Biochemist: The target is an Armadillo/beta-catenin repeat family protein.

Target sequence: MGDNLMQQSVSLLQVKDPLFKRMGASRLARFAIDDERRMKIVEIGGAQHLLNMLESARDDRTRKEALKALFAISKSGQDSNLSAN

Starting nanobody: QVQLQESGGGLVQPGGSLRLSCAASGTTYPLRAMGWYRQAPGKERELVASIVNEDFILYAESVEGRFTISRDNVKNTLYLQMNSLKPEDTAMYYCRDLNSLSWGQGTQVTVSS

Predicted structure:
Amino acid sequence: MGDNLMQQSVSLLQVKDPLFKRMGASRLARFAIDDERRMKIVEIGGAQHLLNMLESARDDRTRKEALKALFAISKSGQDSNLSAN
Amino acid sequence: QVQLQESGGGLVQPGGSLRLSCAASGTTYPLRAMGWYRQAPGKERELVASIVNEDFILYAESVEGRFTISRDNVKNTLYLQMNSLKPEDTAMYYCRDLNSLSWGQGTQVTVSS
């Protein structure tokens, strides 16, 4: 359910058209509401694709959207960190 | 180099239908990311519909439920079926290969009584 939407968002990052990359980044930032979802985004390759997006960006809008999403998924323990390790 | 040629535009009454075609040459990729864009006079070009991969299709909110994107991989042709057309759908319609970033030359759609 939510996993399918996350995977779709990562696939948007893989399209060369920067509009689609920005769409994917924006969606991933919204999914990154807790540590479980942030970890899932990293697991399915979202962080690496966002880093690639940032590195290859040729305009400020695309660069800023990548950074915003990377910031969102890098948060830890800020919402409901209940890890029992 | 991918070359794209749109066709199927024209003048149609509100409520009518048109089917746009985009023939691609220079490559034959059955799972290519492709999209339809449109540009109305005085406005920026906007995404209308896209096939991101075989299981992932996106529509602009303004056309969802009225437009259907599809493709024929044997003919290497992308389609846009446009139903229940409204005057605000009037625009030049372009197809785009989303990975080569190539544009077609466009086909005009005019919805007018």

No binder here has been made or assayed; every structure and every effect on binding is a prediction.

Biochemist: Numbering each chain sequentially, the nanobody's V52 in CDR2 rests against target L12 and F20. Its L98 in CDR3 touches target V15, D17 and F20 and shares a backbone hydrogen bond with D17. V52→F/L98→R: keep or toss?

Structural biologist: Toss; predicted binding is far worse, and no reliable pose emerges. Phenylalanine adds bulk and arginine brings charge to a largely nonpolar patch, so either could be responsible.

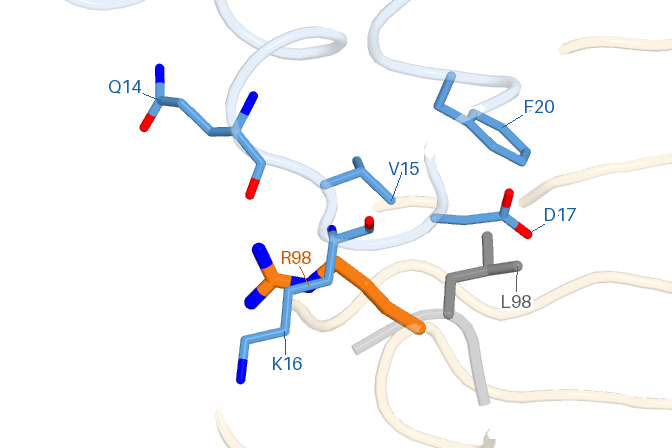
L98→R laid onto the starting pose near target V15, D17 and F20, with the old side chain gray, the new one orange and target residues blue. The close-ups each come from a single predicted structure, whose polar contacts are dashed; the discussion ignores those that don't recur across predictions.

Biochemist: Binder L58, in CDR2, leans on target M23. With L58→M, would the complex be more or less stable?

Structural biologist: Less stable, by prediction, so the starting design remains the baseline. The binding mode becomes uncertain. Methionine is similarly hydrophobic but more flexible, and nothing in the contacts explains the loss.

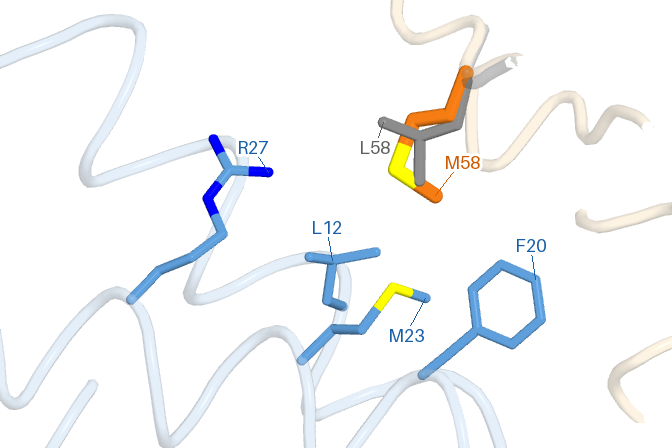
L58→M beside target L12, F20, M23 and R27.

Biochemist: Binder F56 in CDR2 covers target Q8 and L12, while L101 in CDR3 lies against target K16 and D17. Is binding worse or better with F56→L/L101→N?

Structural biologist: Much worse in the prediction, with no trustworthy placement. One replacement shrinks a hydrophobic side chain and the other makes one polar. Both might weaken packing, but I can't separate them.

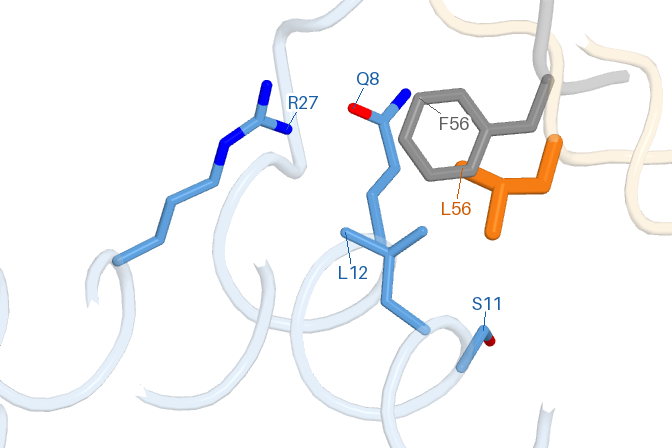
F56→L beside target Q8, S11, L12 and R27.

Biochemist: Take F56→V alone, again replacing the ring over target Q8 and L12. Does it show enhanced affinity over the baseline?

Structural biologist: No, predicted affinity is greatly diminished, and the nanobody finds no convincing position. Valine is hydrophobic but probably too short to cover that stretch of target helix.

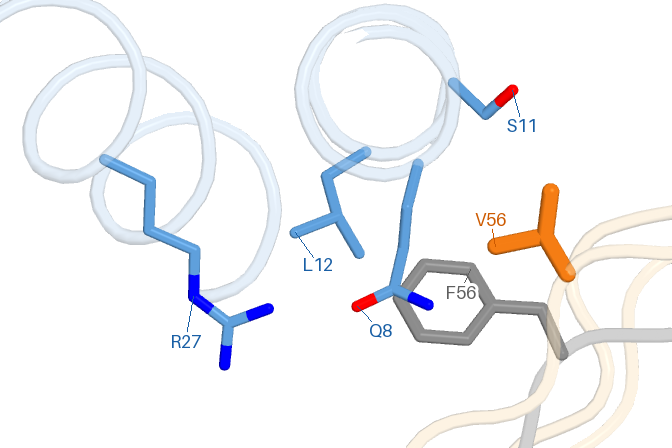
F56→V beside target Q8, S11, L12 and R27.

Biochemist: Binder L58 touches target M23, and R96 in CDR3 forms a salt bridge with target D17. Does L58→N/R96→K hold on more tightly?

Structural biologist: Seemingly not; its predicted grip loosens sharply, leaving no dependable pose. Lysine keeps the positive charge, whereas asparagine sets a polar amide beside a methionine. I suspect the asparagine, though this pair can't prove it.

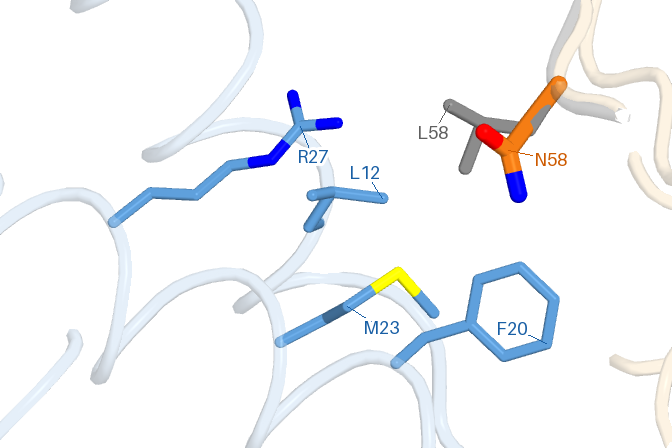
L58→N overlaid on the starting pose, near target F20 and M23.

Biochemist: Binder L98 sits among target V15, D17 and F20, and its CDR3 neighbour N99 hydrogen-bonds to the backbone of target K16. Is binding preserved, improved or reduced following L98→Y/N99→V?

Structural biologist: Heavily reduced, as computed, and the arrangement is unresolved. Tyrosine may crowd the site, and valine has no side-chain group for hydrogen bonding. Either could unsettle CDR3.

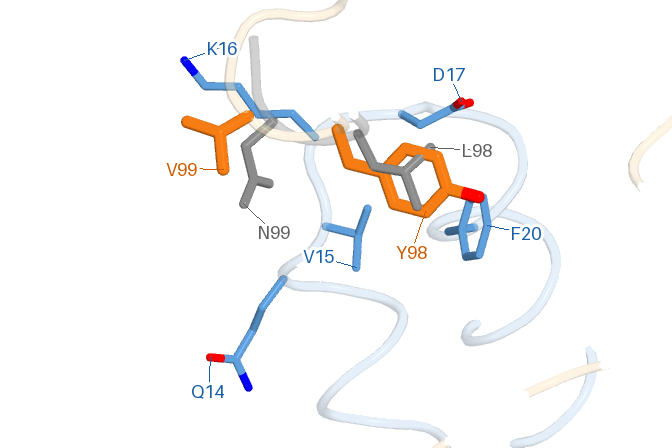
L98→Y/N99→V overlaid on the starting pose, near target V15, K16, D17 and F20.

Biochemist: Next is L58→F/L98→P, replacing the leucine on target M23 and the one whose backbone pairs with target D17. Keep or toss?

Structural biologist: Toss; predicted binding worsens, with no pose to rely on. Proline lacks a backbone NH and constrains the loop, which could disturb that pairing. The larger ring at 58 may also contribute.

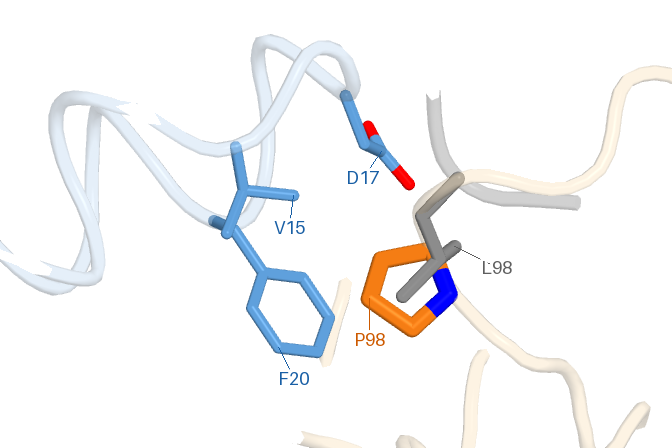
L98→P beside target V15, D17 and F20.

Biochemist: If only L98→F went in, where leucine meets target V15, D17 and F20, would the complex be more or less stable?

Structural biologist: Far less stable, the prediction says, and it settles on no clear geometry. Hydrophobicity alone seems insufficient here. A rigid ring may not fit where leucine does.

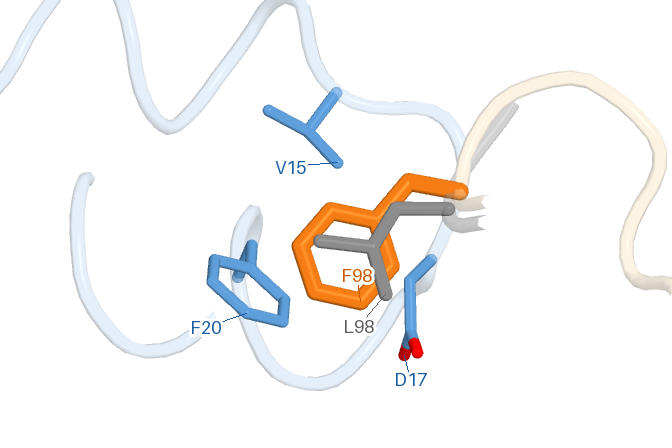
L98→F overlaid on the starting pose, beside target V15, D17 and F20.

Biochemist: And is binding worse or better with L98→N, at that same spot among target V15, D17 and F20?

Structural biologist: Predicted to be far worse, again without a credible pose. Asparagine roughly resembles leucine in shape but is polar, so the site probably needs a nonpolar surface as well as the appropriate size.

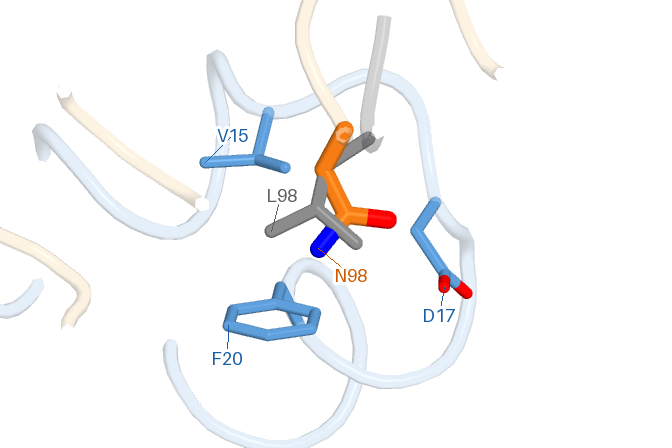
L98→N beside target V15, D17 and F20.

Biochemist: Back to binder F56, on target Q8 and L12. Does F56→I show enhanced affinity over the baseline?

Structural biologist: Yes, predicted affinity is enhanced, and this mutant becomes the baseline. I56 still meets Q8 and L12, and binder V52 gains contact with target V15. In the framework, Y37 loses its hydrogen bond to target D17, and L47 leaves target L19 and F20. Isoleucine has one more carbon than valine and less bulk than phenylalanine, so it may cover the helix while letting the nanobody settle differently.

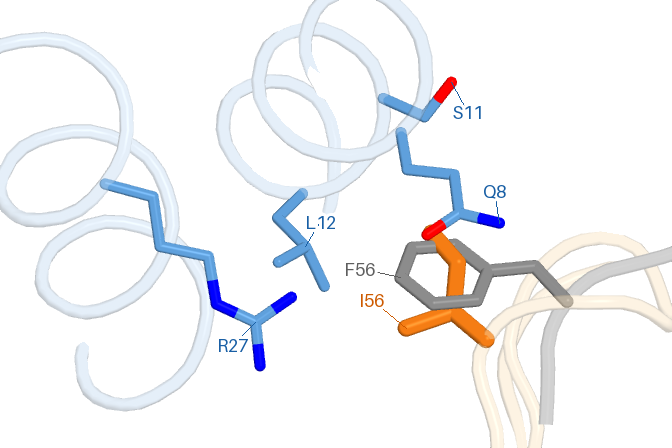
F56→I beside target Q8, S11, L12 and R27.

Biochemist: In this baseline, binder L98 presses on target F20 and keeps its backbone bond with D17. Does L98→W hold on more tightly?

Structural biologist: Seemingly not; the modelled grip is far looser, and the placement is uncertain. As with phenylalanine, a large ring probably doesn't fit this close to the target loop.

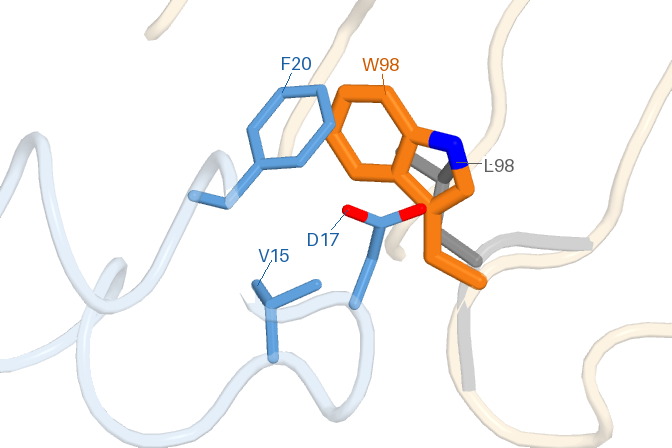
L98→W overlaid on the baseline pose, beside target V15, D17 and F20.

Biochemist: Binder L58 still contacts target M23, and R96 still pairs with target D17. Is binding preserved, improved or reduced following L58→M/R96→K?

Structural biologist: Improved, according to the prediction, so both replacements join I56 in the baseline. M58 reaches target F20 as well as M23, and K96 keeps the salt bridge. Binder V52 picks up F20, and L98 now nestles against D17. A flexible methionine may bridge the two hydrophobic residues, but it hurt by itself in the starting design. The gain could depend on I56, K96 or both, and neither new replacement earns the credit alone.

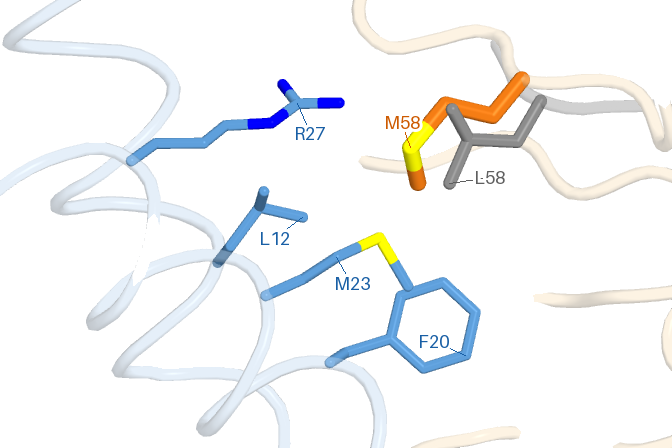
L58→M beside target L12, F20, M23 and R27.

Biochemist: Now I56→L/L98→I. Binder I56 covers target Q8 and L12, while L98 touches target D17 and F20 and has its backbone bond to D17. Keep or toss?

Structural biologist: Toss; predicted binding falls steeply, and no firm pose remains. Both replacements only move a branch point, which suggests that shape matters greatly at one or both positions.

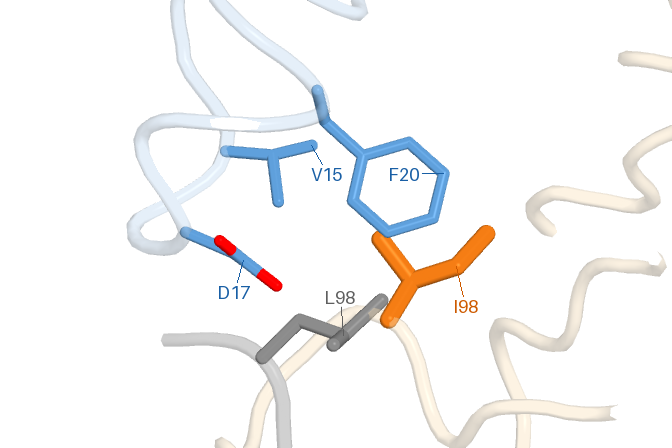
L98→I beside target V15, D17 and F20.

Biochemist: Binder N99 hydrogen-bonds to the backbone of target K16. Would N99→G make the complex more or less stable?

Structural biologist: Much less stable in the prediction, with no well-defined binding mode. Glycine removes the amide side chain and makes the loop floppier. Either change could cost CDR3 its hold on the target loop.

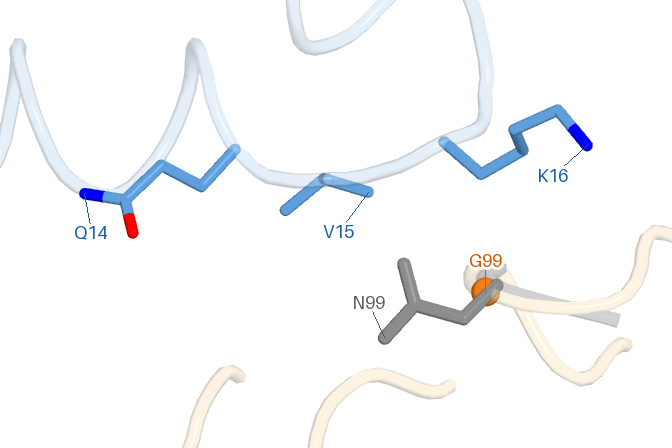
N99→G overlaid on the baseline pose, beside target Q14, V15 and K16.

Biochemist: Binder V52 now touches target V15 and F20, with I56 on target Q8 and L12. Is binding worse or better with V52→L/I56→V?

Structural biologist: Far worse, as modelled, and I can't assign reliable contacts. Valine at 56 already fared badly alone, so its short reach may be enough to explain this. Leucine at 52 could add crowding, but its effect isn't isolated.

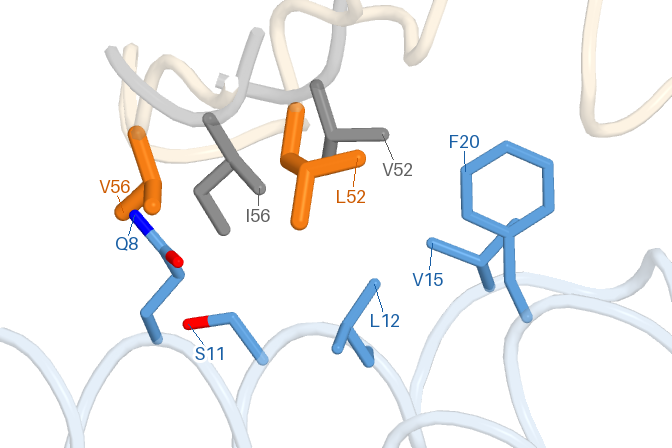
V52→L/I56→V beside target Q8, S11, L12, V15 and F20.

Biochemist: Binder D55, in CDR2, only grazes target Q8. Does D55→R show enhanced affinity over the baseline?

Structural biologist: No, computed affinity is greatly diminished, so the baseline stays. R55 just brushes target N4 and Q8, and such light contacts don't explain the drop. Reversing the charge might alter the loop or the local electrostatics.

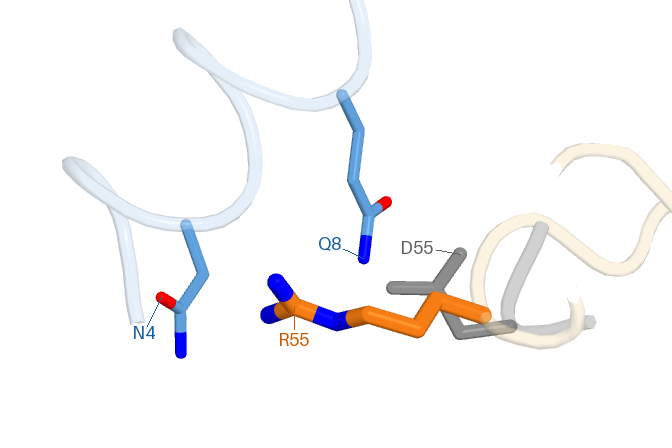
D55→R beside target N4 and Q8.

Biochemist: Which design comes out best overall?

Structural biologist: The one carrying F56→I/L58→M/R96→K. It is predicted to bind far better than the start, though confidence in its interface is only moderate.

Final nanobody: QVQLQESGGGLVQPGGSLRLSCAASGTTYPLRAMGWYRQAPGKERELVASIVNEDIIMYAESVEGRFTISRDNVKNTLYLQMNSLKPEDTAMYYCKDLNSLSWGQGTQVTVSS

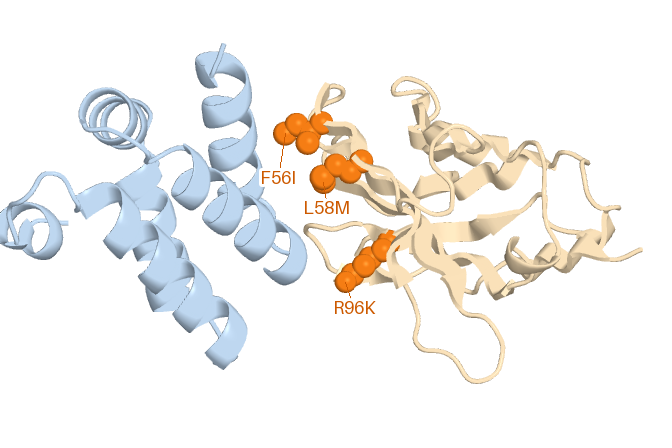
The whole final complex, with the target pale blue, the binder pale orange and the side chains that differ from the start as orange spheres.

Biochemist: So what does this target want from a binder?

Structural biologist: The predictions favor closely fitted nonpolar side chains against its helices. Target F20 is the hub, touched by binder L47, S50, V52, M58 and L98. Binder A33 and V52 meet target V15, and isoleucine is the best option tried at 56, over target Q8 and L12. Methionine at 58 spans target F20 and M23, but is favored only in the company of I56 and K96.

Along the target loop, they favor a positive side chain at binder 96 to pair with target D17, and leucine at 98 with its backbone bonded to that same aspartate. Binder N99 hydrogen-bonds to the backbone of target K16, while L101 lies against K16 and D17.

They argue against aromatic rings or asparagine at 98, valine at 56, glycine at 99 and arginine at 55. Larger residues at 52 and leucine at 56 appear only in losing pairs, so the case against them is weaker. Above all, the predictions favor leaving L98 in place, since every mutant that changes it fares worse.